# Fitting a minibinder to dihydroneopterin aldolase

On the surface of 7,8-dihydroneopterin aldolase from Thermomonas hydrothermalis, a short helix bearing a histidine and a leucine runs into a loop and then a strand. A neighboring loop presents an arginine and a phenylalanine. A 68-residue minibinder covered this patch, mainly with its strands and its second helix.

Target sequence: MTDVVFIEGLCLDAVIGVHAHERLAPQPLRLDIRMQFDTRRAAASDALSDALDYDAVARRLAEYVASTRFALVETLAERCAALILDEFGAERVQLRLAKPTALKSAAAVGVEIARARRSS

Starting binder: GEEELVRRFLEAFRRPDPENREEVQGEEYYIAYLEYRGRRLRLQWPVGEPLDEEILREAVRSLIARFR

Backbone model:
């Protein structure tokens, strides 16, 4: 399957980072998410229940991220990808997580990962 | 501004509200809220950590940069 449902430029607040001031307050993170999901069923039925509900994905990620206090963007990205795969039925996810306030000499720093649902 | 917010958050954490606490990932934090341009700003400070004005200032600077 090559169909992708995407969320581009999702802004979430997270406490993230190793520096002391970063432990005190959330900072905006930028997520770009591509989720492999067969969209043909939803296109045929025009029913939300047949679609990958990207509003629900965004809300769930916002809720999860707000409950975390990780140091590394790698950890947070891994957990966000796992959440999408486990809870939303995507076959694969590509996730870019950017921390736009981390370096004064760069627009952003972050990670980009790709993960697939585990076969069993 | 920044200087006023830093002063007010310092005062809030010097005498923290004991009911405004949370525990996340095995760490406990005092929580403080202040108003800024119609928005409620939230900072946390680890319980037992000595208060440090420069660390707090950096966090405040980062918070208010979001409103420009």
């Amino acid at each position: 399957m090559t169909d992708v449902v995407f969320i581009e430029g999702l802004c979430l607040d997270a406490v993230i980072g190793v520096h002391a001031h970063e432990r005190l307050a959330p900072q905006p993170l930028r997520l770009d998410i591509r989720m492999q999901f067969d969209t043909r069923r939803a296109a045929a039925s025009d029913a939300l229940s047949d679609a990958l509900d990207y509003d629900a994905v965004a809300r769930r990620l916002a809720e999860y991220v707000a409950s975390t206090r990780f140091a590394l963007v790698e950890t947070l990205a891994e957990r966000c990808a796992a959440l999408i795969l486990d809870e939303f039925g995507a076959e694969r996810v590509q996730l870019r997580l950017a921390k736009p306030t981390a370096l004064k000499s760069a627009a952003a720093v972050g990670v980009e990962i790709a993960r697939a649902r585990r076969s069993s | 501004g920044e200087e006023e917010l830093v002063r007010r958050f310092l005062e809030a954490f010097r005498r923290p509200d004991p009911e405004n606490r949370e525990e996340v990932q095995g760490e406990e934090y005092y929580i403080a809220y202040l108003e800024y341009r119609g928005r409620r700003l939230r900072l946390q400070w680890p319980v037992g950590e000595p208060l440090d004005e420069e660390i707090l200032r950096e966090a405040v600077r980062s918070l208010i940069a979001r409103f420009r």

All structures and binding changes described here were computed, and none was checked by experiment. Each design added one mutation to the current lead, the best binder up to that point.

## The first strand and the second helix

The first design, R21M, replaced an arginine on the binder's first strand that had no lasting contact with the target. The variant was predicted to keep the affinity of the starting binder, which remained the current lead. Methionine did not engage the target either, which probably explains why losing the charge mattered so little.

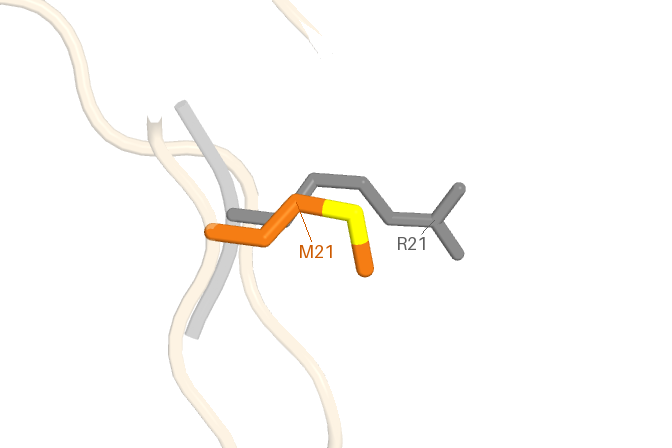
R21M, with the old side chain in gray and the new in orange; target residues, blue in the close-ups, are too distant to appear here. These views use one predicted model apiece and draw its polar contacts as dashes; the text follows the consensus of the predictions, so the two can differ.

S62M changed a serine on the binder's second helix that also lacked a steady partner. This binder was expected to hold the target more avidly, and it became the current lead. Met62 lay against the target's His21, Glu22, Ala25 and Gln27, while binder Leu63 gained a contact with target Pro26. The long, flexible side chain apparently filled space that serine was too short to reach.

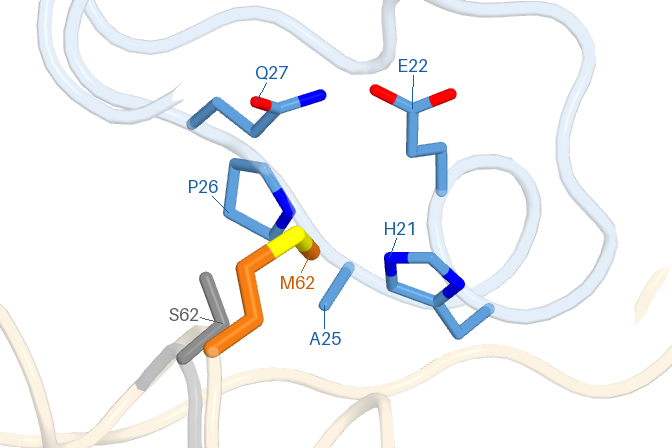
S62M with target His21, Glu22, Ala25, Pro26 and Gln27.

## Glutamines facing the target backbone

Q25P altered a binder loop residue that hydrogen-bonded to the backbone of target Arg69 and rested against both Arg69 and Phe70. The modeled complex suggested much looser binding, so glutamine stayed. Pro25 made no stable contact, binder Gln44 lost its hydrogen bond to target Arg69, and binder Leu63 left target Pro26. Proline cannot donate a hydrogen bond, and its rigid ring may also have reshaped the loop.

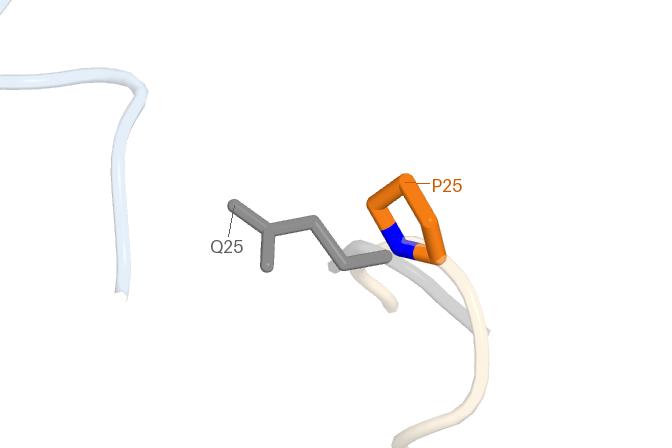
Q25P, with the old binder overlaid on the new pose and no target residue near enough to draw.

Q44P fell on the binder's third strand. Gln44 hydrogen-bonded to target Arg69 and to the backbone of target Arg23, paired backbone to backbone with target Leu24, and lay against Leu24 and Arg69. The predicted effect was strongly negative, and the mutation was dropped. The binder could no longer be placed reliably on the target. Proline lacks a backbone NH and fits strands poorly, so it plausibly disrupted the pairing.

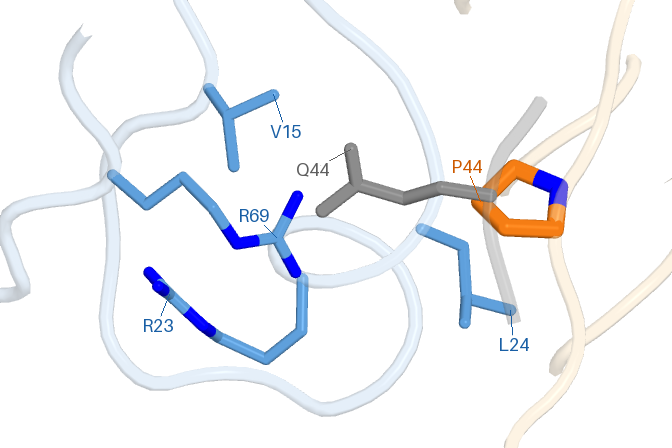
Q44P with target Val15, Arg23, Leu24 and Arg69.

## Along the second helix

L63F enlarged a binder leucine that touched the target's Ala25 and Pro26. Carrying it, the binder was predicted to be far weaker than the current lead, and leucine was retained. No trustworthy bound arrangement emerged, leaving no new contacts to inspect. The aromatic ring may have been too bulky for the space beside the target loop.

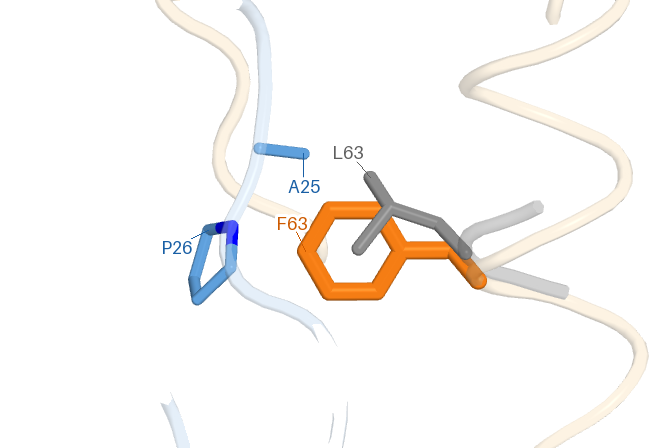
L63F with target Ala25 and Pro26.

Near the end of that helix, R66I replaced an arginine that formed a salt bridge with target Asp13 and leaned on target Pro28. The prediction was looser binding, and the design was set aside. Ile66 touched the target's Gln27 and Pro28, but the salt bridge disappeared, as did the contact between binder Leu63 and target Pro26. A hydrophobic side chain branched close to the backbone may have suited this helix end poorly.

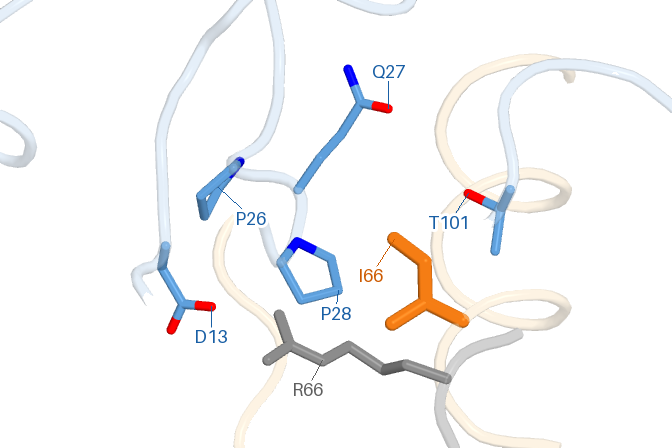
R66I with target Asp13, Pro26, Gln27, Pro28 and Thr101.

M62A trimmed the binder methionine that spanned the target's His21, Glu22, Ala25 and Gln27. The variant was predicted to lose affinity, so methionine stayed. Ala62 held none of those contacts, and binder Leu63 slipped off target Pro26. Like serine, alanine seemed too short to cross the gap.

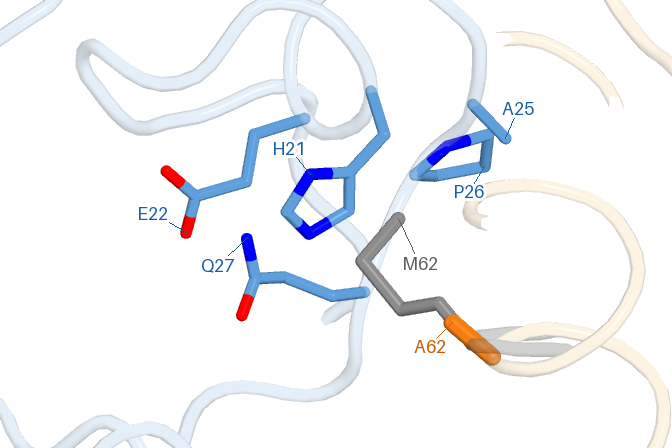
M62A with target His21, Glu22, Ala25, Pro26 and Gln27.

## The third strand and target Leu24

Q44F put an aromatic ring in place of the binder glutamine that hydrogen-bonded to the target's Arg23, Leu24 and Arg69. This design was expected to bind less avidly than the current lead and was not kept. Phe44 preserved the backbone pairing and touched target Val15, Leu24, Ala25 and Arg69, and binder Tyr29 came against Arg69 too.

However, glutamine's other hydrogen bonds vanished, binder Glu22 lost its salt bridge to target Arg69, and binder Gln25 left target Phe70. The added nonpolar contact apparently did not make up for the disturbed polar network.

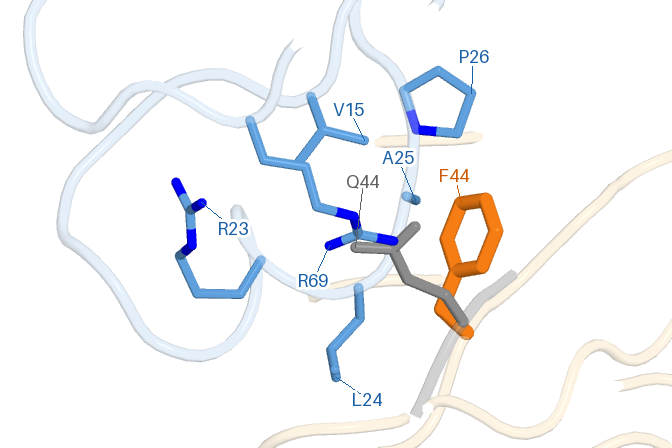
Q44F with target Val15, Arg23, Leu24, Ala25, Pro26 and Arg69.

Next door, L43W replaced a binder leucine that sat against the target's Leu24 and Ala25. The model indicated a large loss of binding, and the current lead stood. Trp43 touched the same residues, but binder Met62 lost target Glu22 and Ala25, and binder Leu63 also lost Ala25. The large ring probably wedged the binder's helix away from the target, so that the cost fell on its neighbors.

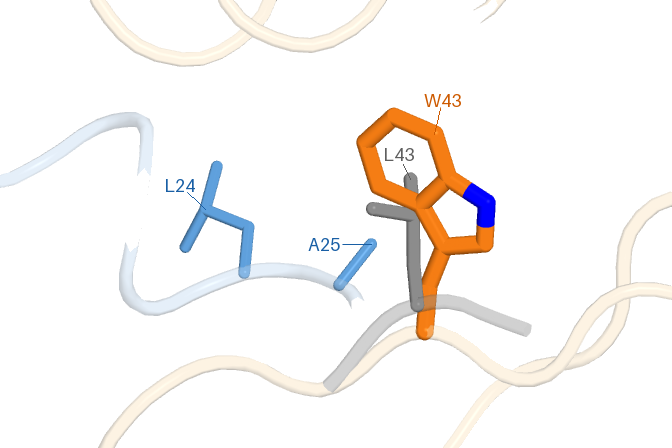
L43W with target Leu24 and Ala25.

L43P exchanged that same leucine, beside target Leu24 and Ala25, for proline. The computed effect was sharply negative, and this mutation was discarded as well. The binder found no well-defined position on the target. Proline likely distorted the strand just before the point where it paired with the target backbone.

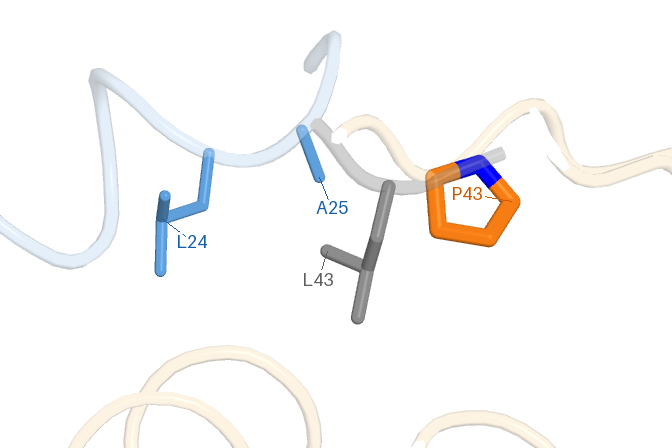
L43P with target Leu24 and Ala25.

## The salt bridges

E22W removed the glutamate on the binder's first strand that paired with target Arg69. With tryptophan there, the binder was predicted to be much weaker, so glutamate remained. Trp22 found no steady partner. Binder Glu27 took over the salt bridge, but binder Gln25 lost its hydrogen bond to the target Arg69 backbone and its contact with target Phe70. The original pairing may have held the two loops in an alignment that the substitute could not.

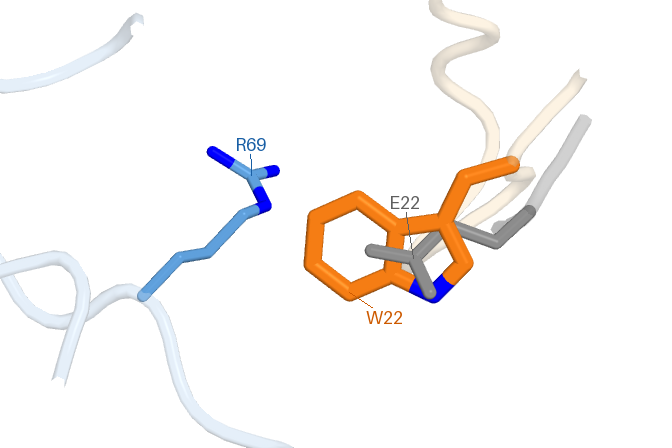
E22W with target Arg69.

R66N placed a small, neutral amide where the binder's arginine bridged to target Asp13 and touched target Pro28. The prediction was tighter binding, and this design, carrying S62M and R66N, became the current lead. Asn66 kept only the Pro28 contact, and binder Leu63 lost target Pro26.

The contacts do not explain the gain. Isoleucine gave up the same interactions with the opposite result, which suggests that the salt bridge was dispensable and that a compact polar residue suited this spot better.

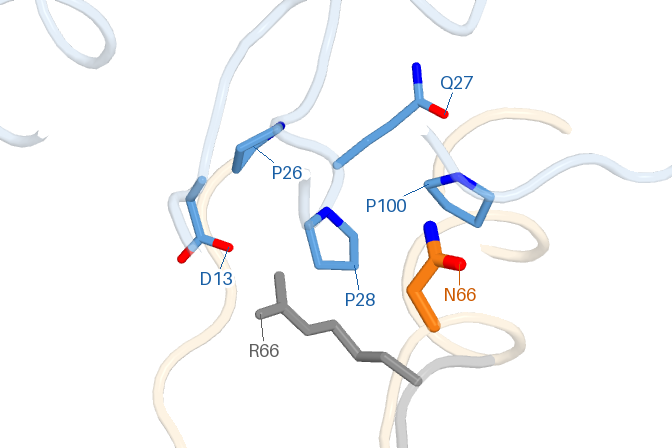
R66N with target Asp13, Pro26, Gln27, Pro28 and Pro100.

## Around target Arg69 and His21

Q44V substituted valine for the binder glutamine that linked the target's Arg23, Leu24 and Arg69. The variant was predicted to roughly match the current lead in affinity and was not adopted. Val44 kept only the backbone pairing and packing with target Leu24. Binder Glu22 and Gln25 let go of target Arg69, while binder Tyr29 settled against it and formed a hydrogen bond. That new bond, along with valine's preference for strands, may have offset the losses.

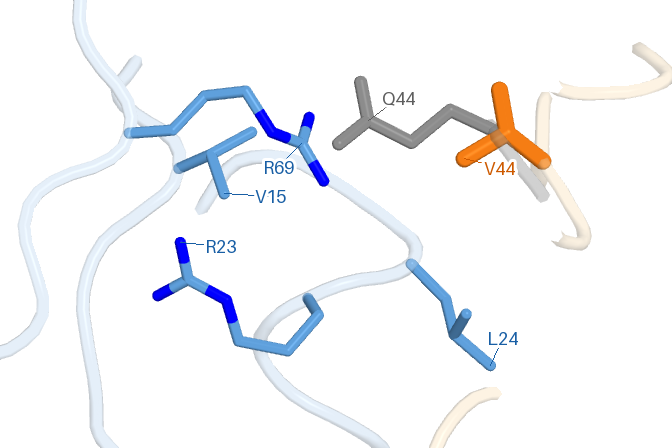
Q44V with target Val15, Arg23, Leu24 and Arg69.

On the binder's second helix, E58Q neutralized a glutamate resting against target His21. This binder was expected to bind about as avidly as the current lead, which stayed in place. Gln58 kept the contact and added a hydrogen bond to the histidine. Such bonds often just replace ones made with water, which could explain the lack of benefit.

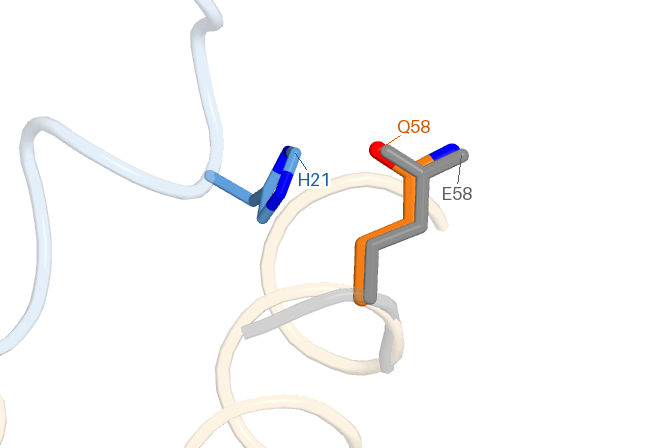
E58Q with target His21.

Y29I changed a tyrosine on the binder's second strand that had no persistent target contact in the current lead. The modeled complex pointed to much looser binding, and tyrosine was kept. Ile29 only grazed target Arg69, which switched its salt bridge from binder Glu22 to Glu27 and lost its hydrogen bond with binder Gln44. The tyrosine may have been supporting this network indirectly.

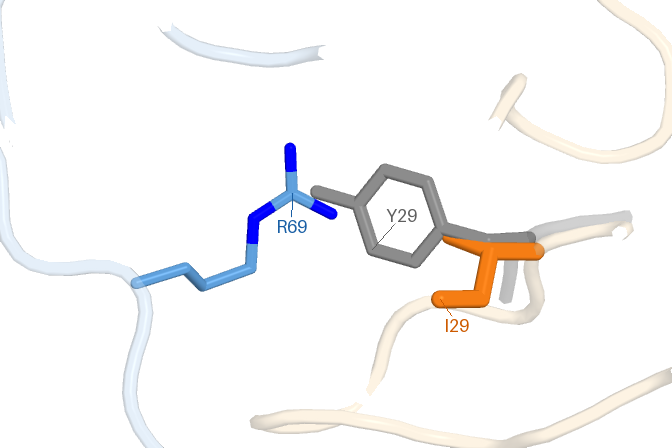
Y29I with target Arg69.

## Across the helix and sheet

M62A was then tried with Asn66 present, again removing the binder side chain that covered target His21, Glu22, Ala25 and Gln27. The predicted effect was strongly negative this time, and Met62 was retained. Alanine again made no lasting contact, consistent with a need for reach, though the contacts do not show why the penalty grew.

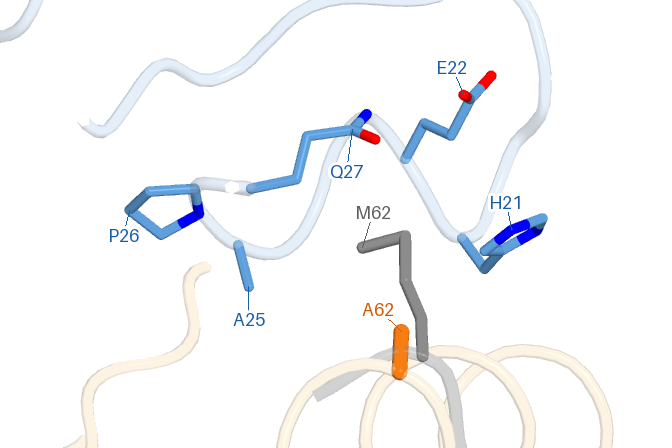
M62A in the Asn66 binder, with target His21, Glu22, Ala25, Pro26 and Gln27.

L43M swapped the binder leucine touching target Leu24 and Ala25 for an unbranched side chain of similar size. Carrying it, the binder was predicted to be stronger, and it became the current lead. Met43 touched only target Leu24, so added contacts cannot account for the result. Methionine's flexibility may have let the strand and helix settle together without the crowding suspected for tryptophan.

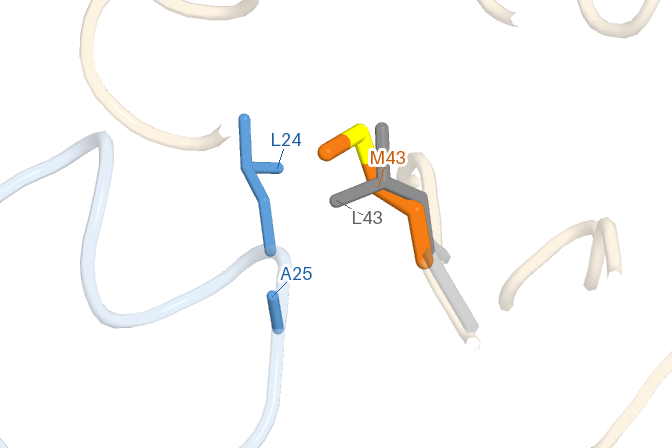
L43M with target Leu24 and Ala25.

Q44V returned, now beside Met43, replacing a glutamine that still bonded to the target's Arg23, Leu24 and Arg69. Here the prediction was looser binding, and Gln44 stayed. As before, valine held on to target Leu24 while binder Glu22 and Gln25 lost target Arg69. This time binder Tyr29 did not step in, which may explain why a previously neutral mutation carried a cost.

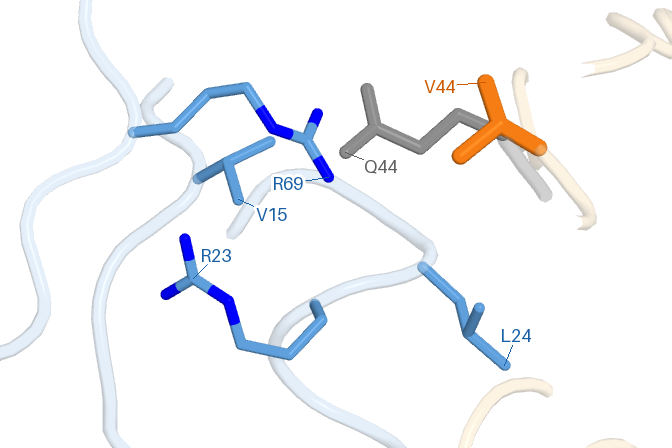
Q44V in the Met43 binder, with target Val15, Arg23, Leu24 and Arg69.

R21M was also repeated on the current lead, where binder Arg21 still had no steady contact with the target. Binding was predicted to hold steady, and the mutation was left out. Met21 again stayed clear of the target, suggesting that this position lay outside the interface.

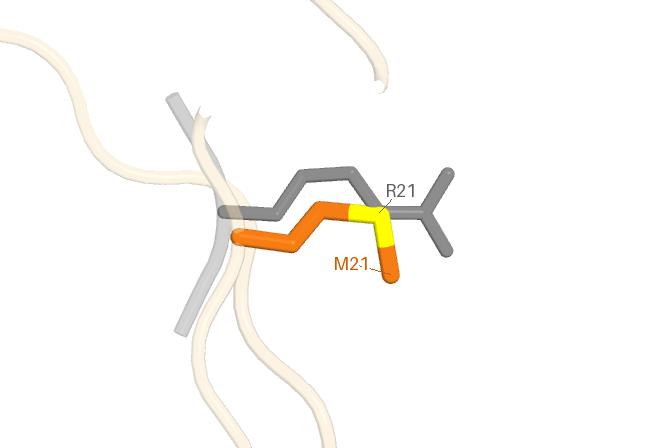
R21M in the Met43 binder, with no target residue close enough to show.

## The whole interface

The best design carried L43M, S62M and R66N. It was predicted to bind far better than the starting binder, and its interface was modeled with confidence.

Final binder: GEEELVRRFLEAFRRPDPENREEVQGEEYYIAYLEYRGRRLRMQWPVGEPLDEEILREAVRMLIANFR

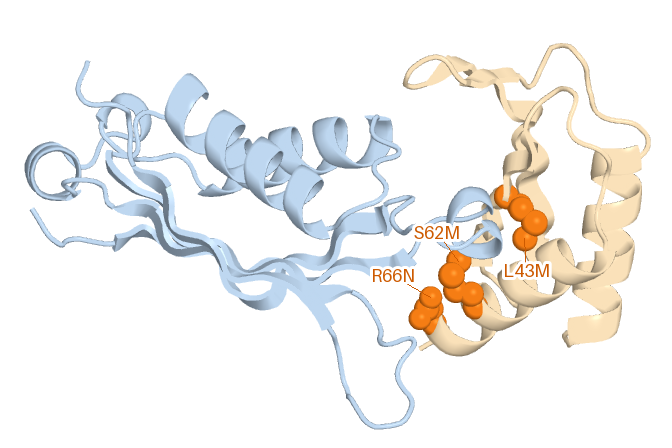
The final complex, with the target in pale blue, the binder in pale orange and the side chains changed from the start as orange spheres.

The predictions favor a binder that covers the target's stretch from His21 to Pro28 with well-fitted, mostly nonpolar side chains. Binder position 62 needed methionine's reach, which serine and alanine lacked. Position 43 did best with a flexible, medium-sized methionine, and position 63 with leucine. Binder Trp45, Ile55 and Ala59 also surrounded target Leu24 but were never varied. At binder position 66, small, polar asparagine was preferred to arginine or isoleucine.

They also favor an intact polar network around target Arg69: an acid at binder position 22, glutamines at 25 and 44, and tyrosine at 29 in apparent support, with the backbone of position 44 paired to target Leu24. The mutations tried at binder positions 21 and 58 made little difference. The predictions argue against proline in the contact loop or the pairing strand, and against large aromatic side chains at binder positions 22, 43, 44 and 63.